# A helical minibinder against a Rad60 SUMO-like protein

The binder covers a surface made of helical turns and neighbouring loops, rich in lysine and arginine, with an isoleucine and a tyrosine among them. This surface belongs to the ubiquitin-like Rad60 SUMO-like protein of Medicago truncatula.

Target sequence: MASNGKRKASERDEISSDDSVRINFSIRAQDGSRVFFKVNPDRYLKIPFKKYCQKSNLEYETVTFLLEGKRINGNRQTPRTLKLKNGAEIDVMKQQTGGGDEAL

Starting binder, 92 residues: GKMILETLISIVNTLLDIVLEIAEYIYDTVLDAIKAFYKYYKKTSGLDPEEVDRMEEQTLERFNDQVKRIVDYLLGHLKGIKKKLKELLAAQ

The two are predicted to dock like this:
Amino acid sequence: MASNGKRKASERDEISSDDSVRINFSIRAQDGSRVFFKVNPDRYLKIPFKKYCQKSNLEYETVTFLLEGKRINGNRQTPRTLKLKNGAEIDVMKQQTGGGDEAL
Amino acid sequence: GKMILETLISIVNTLLDIVLEIAEYIYDTVLDAIKAFYKYYKKTSGLDPEEVDRMEEQTLERFNDQVKRIVDYLLGHLKGIKKKLKELLAAQ
């Protein structure tokens, strides 16, 4: 049973698989294609974003990720800090110039 | 010549895929272990639960930053090699 008590070790009664809770979301390209992810909600989104870019033959540094039209930064943002719900859609858009430098 | 360069680029792409798959697996696995440890520690340590939560947040942030640093380092080297191979291929 999943429970809301699976925050940061504050609840002990439901410790089974809740420590491995995952959140699913999709990354949607401008052509409407989607790739689905299911990840730990406390990880940085940078790695799923880089995985998407590698699979799609895109350069991570040349694209922008948007949640509900708002640019998001995968370098330090997690599904939890963005308050993603299961089934969330993240849009990816190519930048037209090289001005969107790599996030270090 | 040209076929060899294309093969090498394909190998680098495969290595990039492998690094990302391993990073995904290890990343989530260690995060699960950290969260499980702090659940146990919160019960057994005798410390203020909020103190344990702060410790967990610090540990998660440090781990996330280290994973980011390591992945950026490995992918950067592989992408650098890929870029050089593509430049050589374009010169063919």
């Amino acid at each position: 049973m999943a429970s809301n008590g699976k925050r940061k070790a504050s609840e002990r009664d439901e410790i089974s698989s809740d420590d491995s809770v995952r959140i699913n979301f999709s990354i949607r390209a401008q052509d409407g294609s989607r790739v689905f992810f299911k990840v730990n909600p406390d990880r940085y989104l940078k790695i799923p974003f880089k995985k998407y870019c590698q699979k799609s033959n895109l350069e991570y540094e040349t694209v922008t990720f948007l949640l509900e039209g708002k640019r998001i930064n995968g370098n330090r943002q997690t599904p939890r800090t963005l308050k993603l719900k299961n089934g969330a859609e993240i849009d990816v858009m190519k930048q037209q110039t090289g001005g969107g430098d790599e996030a270090l | 010549g040209k076929m060899i360069l294309e093969t090498l680029i394909s190998i680098v792409n495969t290595l990039l895929d492998i690094v990302l798959e391993i990073a995904e697996y290890i990343y989530d696995t260690v995060l699960d272990a950290i969260k499980a440890f702090y659940k146990y520690y919160k019960k057994t340590s005798g410390l203020d639960p909020e103190e344990v939560d702060r410790m967990e947040e610090q540990t998660l942030e440090r781990f996330n930053d280290q994973v980011k640093r390591i992945v950026d380092y490995l992918l950067g080297h592989l992408k650098g090699i890929k870029k050089k191979l593509k430049e050589l291929l374009a010169a063919q």

The binder's first helix runs from target Gln54 past Lys51, Ile47 and Arg43 to Arg22 and Asp19. Its second helix faces target Tyr44, Lys46, Lys50 and Arg76. All structures and outcomes here come from a prediction model's assessment of the interface, with nothing measured. Each variant is made from the running best and compared with it, and a swap is carried forward only if the variant ranks better.

## Aspartates facing the basic surface

D72W, on the binder's second helix, is predicted to be severely damaging. Asp72 forms salt bridges with target Lys46 and Lys50, whereas the tryptophan variant cannot be placed reliably on the target. A large neutral ring is probably a poor substitute for a small carboxylate between lysines.

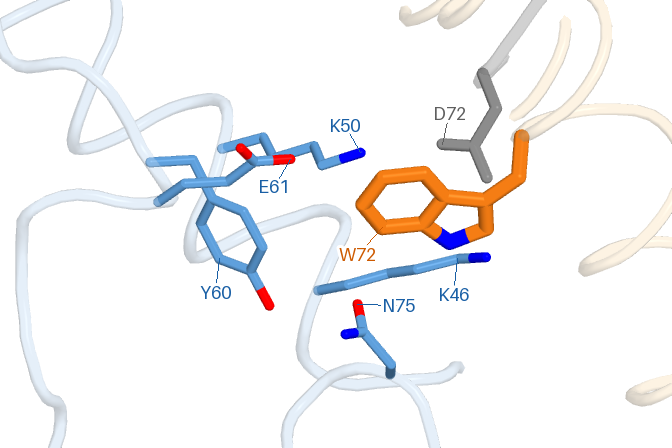
D72W near target Lys46, Lys50 and Asn75, with the old side chain in gray, the new one in orange and target residues in blue. Each close-up shows one of several predicted models, with close polar atoms joined by dashes; a bond that most other predictions lack is treated as absent in the text.

With D65F, predicted affinity decreases. Binder Asp65, also on the second helix, hydrogen-bonds to target Tyr44 and pairs with Arg76. Phenylalanine can supply neither interaction, which may account for the result, although the variant's binding geometry is too uncertain to interpret.

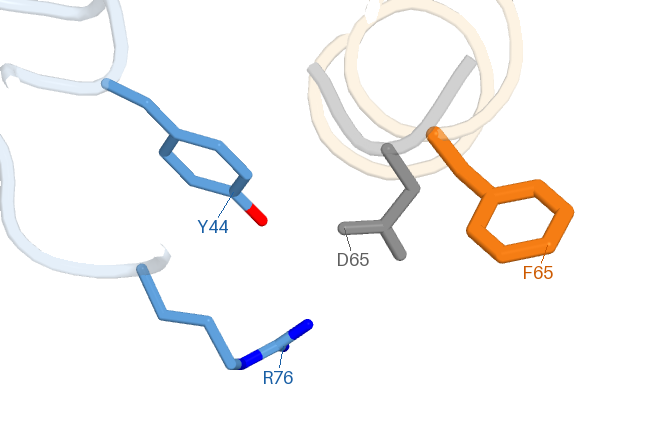
D65F laid onto the earlier design's pose, beside target Tyr44 and Arg76.

D32N, on the first helix, ranks worse. Binder Asp32 makes a salt bridge with target Arg22 and a hydrogen bond with Asn40. Asparagine has nearly the same shape and can still hydrogen-bond, yet no dependable complex emerges, suggesting that the negative charge matters here.

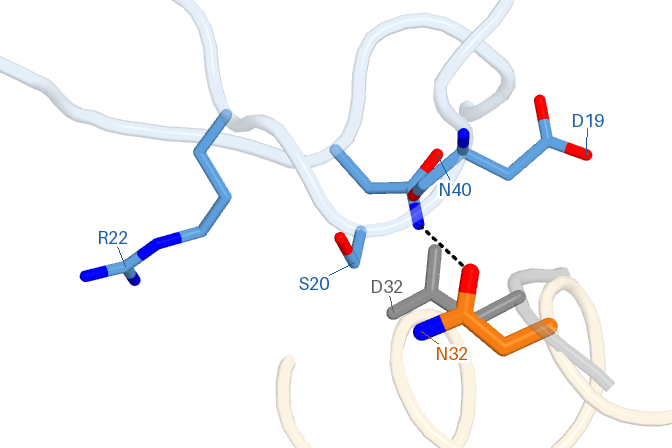
D32N with target Asp19, Ser20, Arg22 and Asn40.

## Along the first helix

L16I improves predicted binding and becomes the running best. Binder position 16 rests against target Gln54 with either side chain, so the visible differences lie elsewhere. Binder Asn64 gains packing against target Arg43 and a hydrogen bond to the Tyr44 backbone. Binder Tyr27 loses its own bond to that backbone, and binder Asp28 loses its contacts with target Asn40. Isoleucine branches closer to the main chain and may subtly reseat the helices, but the local contact does not explain the gain.

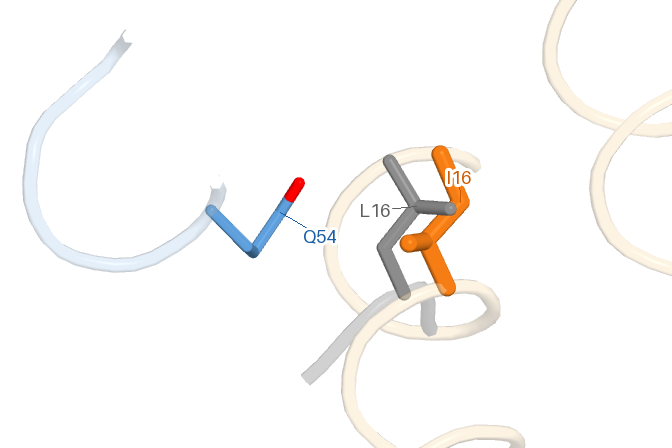
L16I beside target Gln54.

The E24Q variant is predicted to bind far more weakly. Binder Glu24 forms a salt bridge with target Arg43, and with glutamine the model finds no convincing arrangement of the chains. Since the amide is about the same size as the acid, loss of charge is the likeliest cause.

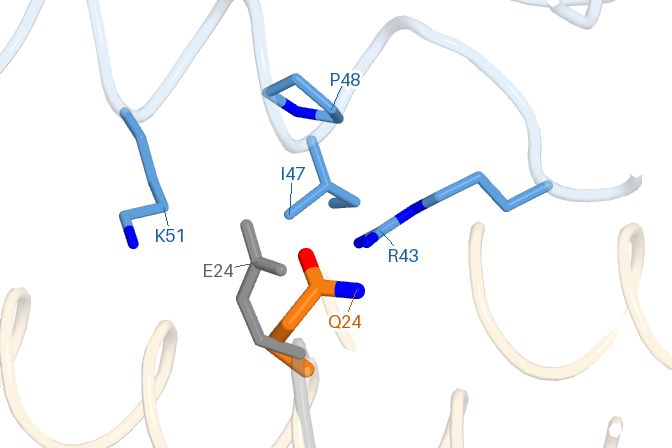
E24Q superimposed on the earlier design's pose, with target Arg43, Ile47, Pro48 and Lys51.

K39R reduces predicted binding. Binder Lys39 only grazes target Asp19, while arginine forms a salt bridge with it and lies against target Ile15. Binder Asp28 also gains a bridge to target Arg43. On the second helix, however, Leu60 leaves target Asp42, and Asn64 loses its contacts with target Arg43 and the Tyr44 backbone. The added grip at the edge may come at the expense of a better fit near the centre.

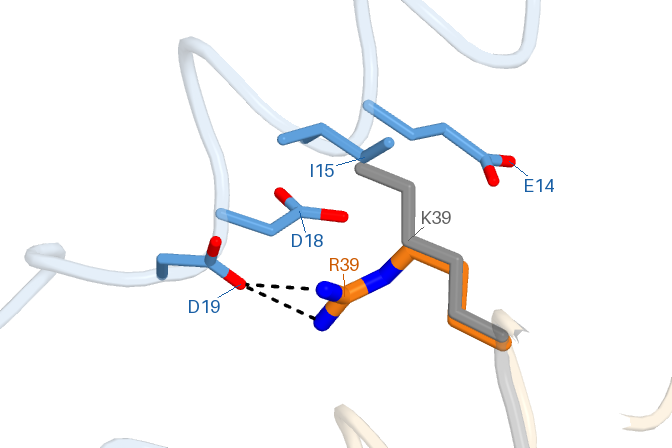
K39R near target Ile15 and Asp19, with the old binder laid onto the new pose.

Predicted affinity decreases sharply with L20S. Binder Leu20 lies across target Lys50, Lys51 and Gln54, whose side chains offer nonpolar stems beneath their polar tips. The serine variant has no trustworthy docked position. Its small polar side chain presumably leaves those stems uncovered.

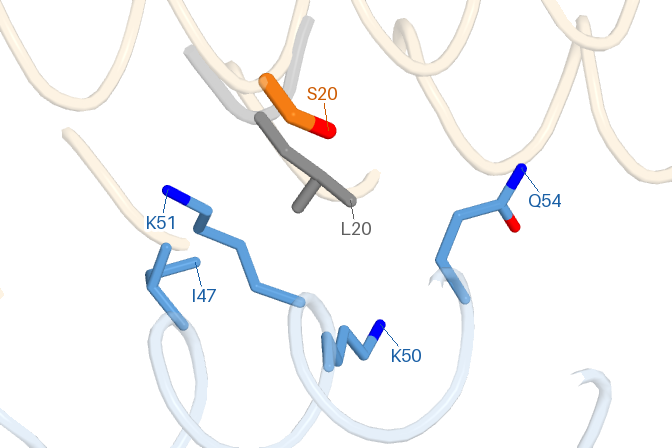
L20S placed on the earlier design's pose, facing target Ile47, Lys50, Lys51 and Gln54.

## The loop between the helices

D48S is predicted to be advantageous and joins L16I in the running best. Neither aspartate nor serine at this binder loop position keeps a consistent contact with the target. The only new feature is that binder Lys68 sits near the like-charged target Lys46, so the contacts do not explain the improvement.

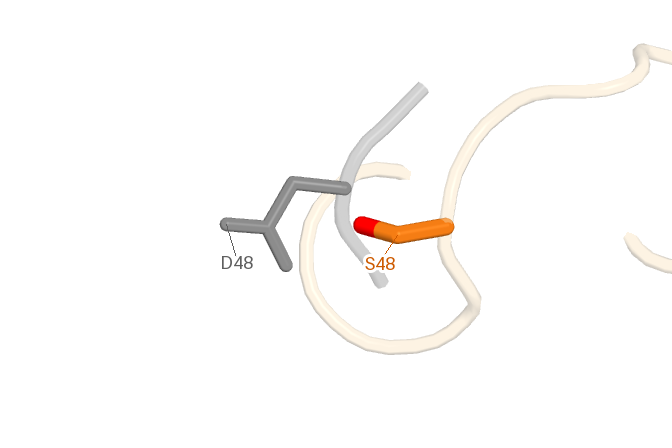
D48S in the binder, with no target residue close enough to be drawn.

## Around the target's Asn40 to Tyr44 loop

D28E, on the first helix, ranks worse. Binder Asp28 bridges target Arg22 and Arg43, but glutamate keeps only Arg22, and binder Glu24 loses a salt bridge to target Lys51. The charge is the same, so the extra methylene seems to fit this network of ion pairs less well.

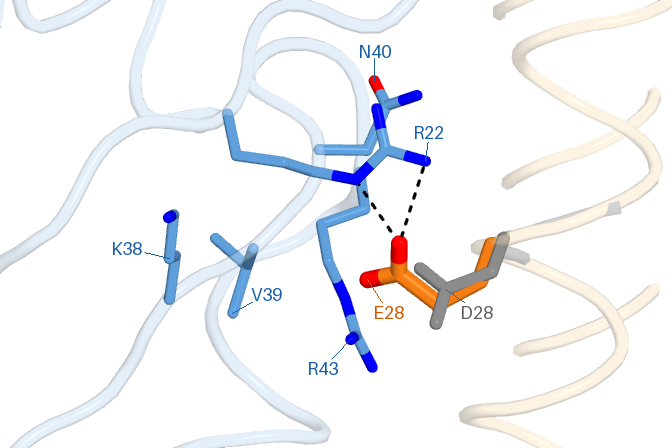
D28E with target Arg22, Asn40 and Arg43.

N64Y greatly reduces predicted binding. From the second helix, Asn64 hydrogen-bonds to the backbone of target Asp42 and Tyr44 while nestling against Arg43 and Tyr44. The placement of the tyrosine variant is unresolved. Bonds to a backbone demand a close, well-aligned approach, which a long aromatic side chain probably prevents.

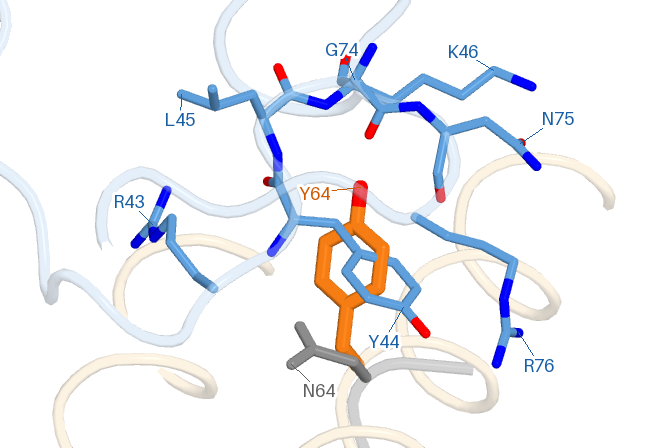
N64Y overlaid on the earlier design's pose, near target Arg43, Tyr44, Lys46 and Arg76.

K35R is predicted to be tolerated, ranking about the same, and the running best keeps lysine. Either residue at this first-helix position pairs with target Asp42 and sits close to the positive charge of target Arg80. Binder Leu60 loses its packing against target Asp42, and target Arg76 loses packing from binder Glu61 and its bridge to binder Asp65. These losses carry no clear cost in this variant.

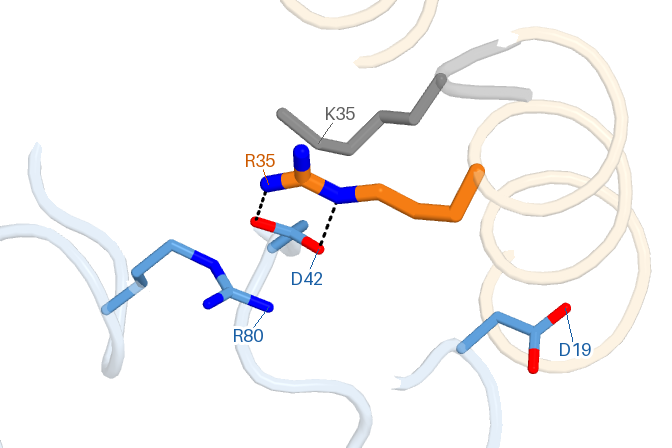
K35R with target Asp19, Asp42 and Arg80.

The L31A variant is predicted to bind more weakly. Binder Leu31 covers target Asn40 and Arg43, whereas alanine scarcely reaches Asn40. Binder Tyr27 picks up contacts with target Asn40 and the Asp42 backbone, but binder Asp32 loses its hydrogen bond to Asn40. The rearrangement apparently fails to make up for leucine's nonpolar bulk.

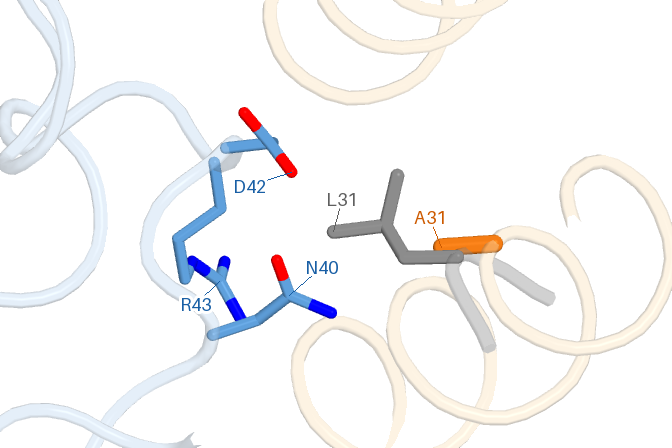
L31A facing target Asn40, Asp42 and Arg43.

E61M, on the second helix, is predicted to be damaging. Binder Glu61 both leans on target Arg76 and forms a salt bridge with it. Methionine merely brushes target Tyr44. Binder Asp65 stops packing against that tyrosine, while binder Leu31 gains contact with target Asp42. A neutral chain is probably a poorer partner for the arginine than an acid.

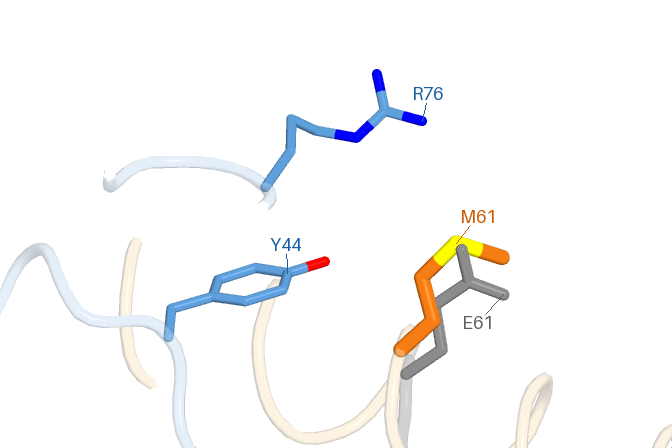
E61M beside target Tyr44 and Arg76.

## The target helix bearing Gln54

Predicted affinity decreases with N13H. Binder Asn13 hydrogen-bonds to target Gln54, including through the backbone, and histidine keeps this bonding while adding packing. On the second helix, though, Glu61, Asn64 and Asp65 lose packing against target Arg76, Arg43 and Tyr44 respectively, and binder Lys68 approaches the like-charged Arg76. The larger ring may shift the binder enough to loosen these distant contacts.

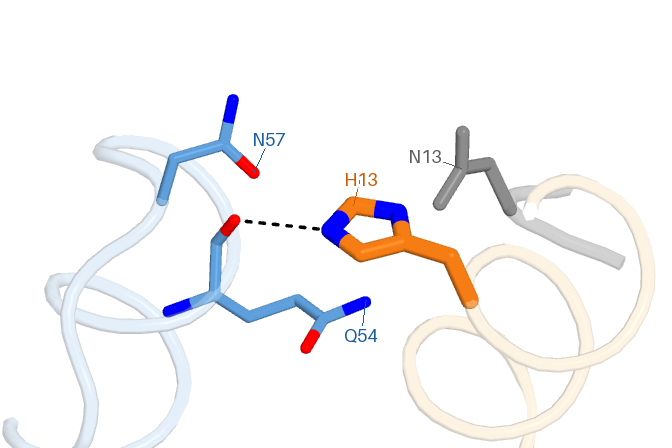
N13H with target Gln54 and Asn57.

With L20F, predicted affinity increases, and the swap is carried into the running best. Phenylalanine retains leucine's contacts with target Lys50, Lys51 and Gln54 and also reaches Ile47. The backbone hydrogen bond between binder Asn13 and Gln54 disappears, as do the bond from binder Asp17 to Gln54 and the packing of binder Lys68 against target Asn75. Broader nonpolar coverage appears to outweigh these losses, in keeping with serine's poor showing here.

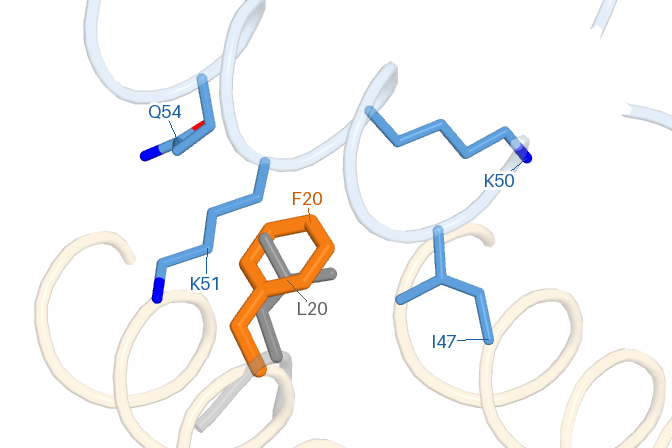
L20F facing target Ile47, Lys50, Lys51 and Gln54.

## The centre of the site, around target Arg43

D28E, now made in the Phe20 background, again reduces predicted binding. This time both aspartate and glutamate pair only with target Arg22. Binder Lys35 gains contact with target Asp19, and binder Lys68 moves away from target Lys46, neither of which explains a decline. The Arg43 bridge lost earlier therefore cannot be the whole story, though both backgrounds favor the shorter acid.

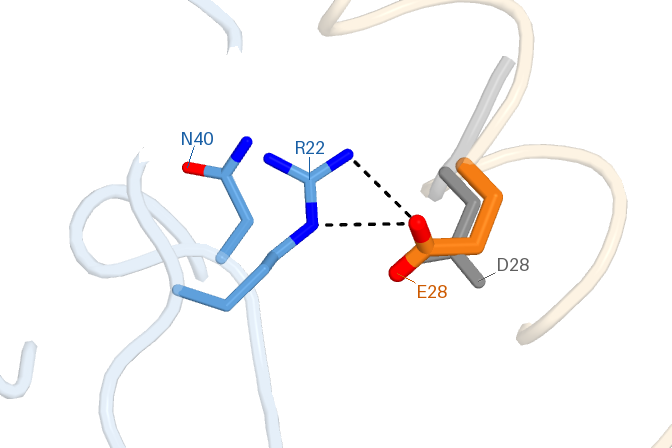
D28E beside target Arg22 and Asn40.

The E24D variant is predicted to bind more tightly and becomes the running best. In the Phe20 background, binder Glu24 makes only glancing contact with target Arg43 and Lys51, while aspartate forms salt bridges with both. Together with E24Q, this suggests that the position needs a negative charge and that the shorter side chain places it better.

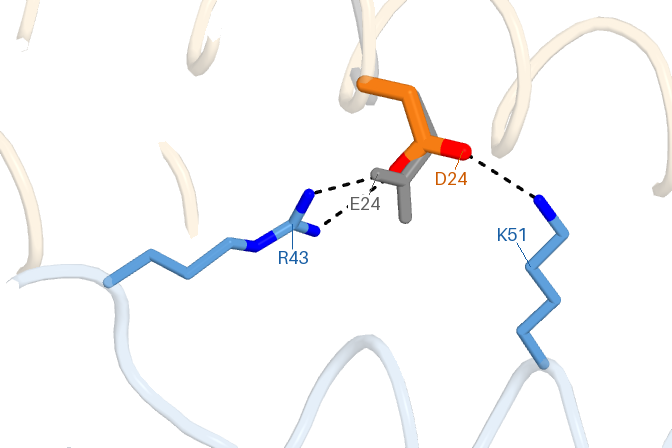
E24D with target Arg43 and Lys51.

Y27K ranks far worse. Binder Tyr27 rests its ring against target Arg43 and Ile47, and with lysine the model cannot settle on a binding mode. The swap removes a broad packing surface and brings a positive charge to a basic patch. Either effect could be responsible.

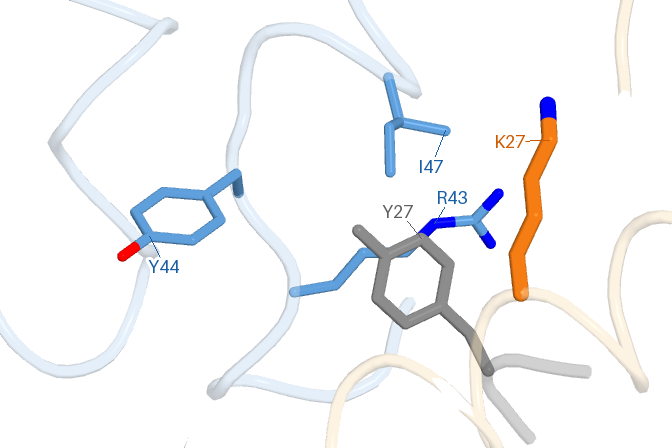
Y27K near target Arg43, Tyr44 and Ile47.

N64W is predicted to be highly damaging. In the running best, Asn64 still bonds to the backbone of target Asp42 and Tyr44 and fits against Arg43 and Tyr44. The tryptophan complex is too uncertain for contacts to be assigned. As with tyrosine, a bulky ring seems unable to stand in for a compact amide so close to the target loop.

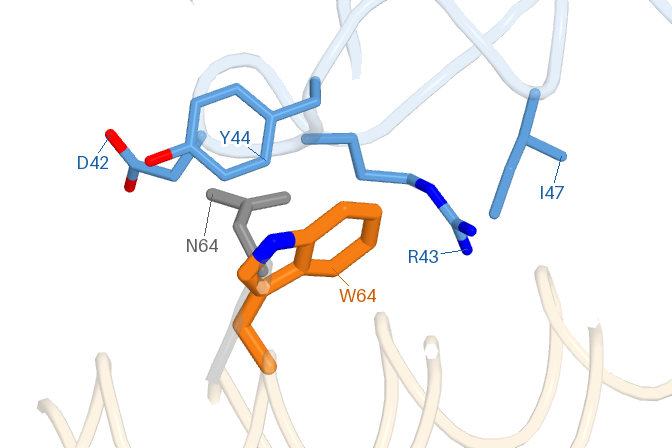
N64W with target Asp42, Arg43, Tyr44 and Ile47.

## The whole interface

The best design overall carries L16I, L20F, E24D and D48S, and it is predicted to bind far more tightly than the start.

Final binder: GKMILETLISIVNTLIDIVFEIADYIYDTVLDAIKAFYKYYKKTSGLSPEEVDRMEEQTLERFNDQVKRIVDYLLGHLKGIKKKLKELLAAQ

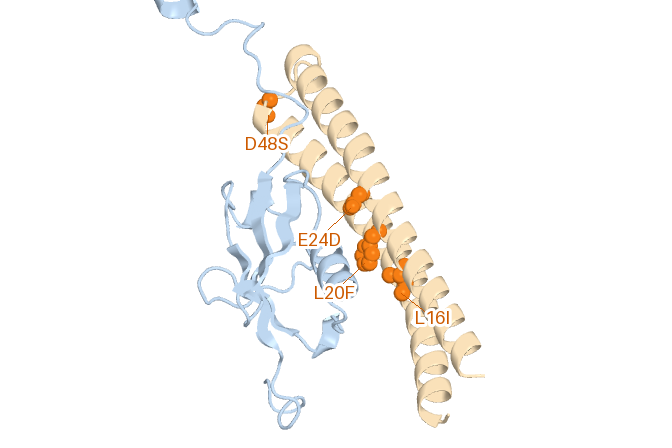
The final complex, with the target in pale blue, the binder in pale orange and the side chains that differ from the start as orange spheres.

The predictions favor a nonpolar strip along the binder's first helix. Phe20 covers target Ile47 and the stems of Lys50, Lys51 and Gln54. Binder Tyr27 covers target Arg43 and Ile47, and binder Leu31 lies over target Asn40 and Arg43. At binder position 16, isoleucine is preferred to leucine.

Around that strip, they favor acids matched to the target's basic residues: binder Asp24 for Arg43 and Lys51, Asp28 and Asp32 for Arg22, Glu61 and Asp65 for Arg76, and Asp72 for Lys50. Length matters as well as charge, with aspartate ahead of glutamate at positions 24 and 28. Binder position 64 does best with a compact asparagine that can bond to the target's backbone. Serine is favored at loop position 48, for no reason evident at the interface.

The predictions argue against neutralizing the interface acids, shrinking binder positions 20 or 31, putting lysine at 27, or crowding 64 with an aromatic ring. They also caution against judging a swap by its own contacts: arginine at 39 and histidine at 13 each add contact at an edge, yet both variants lose packing on the second helix and rank worse.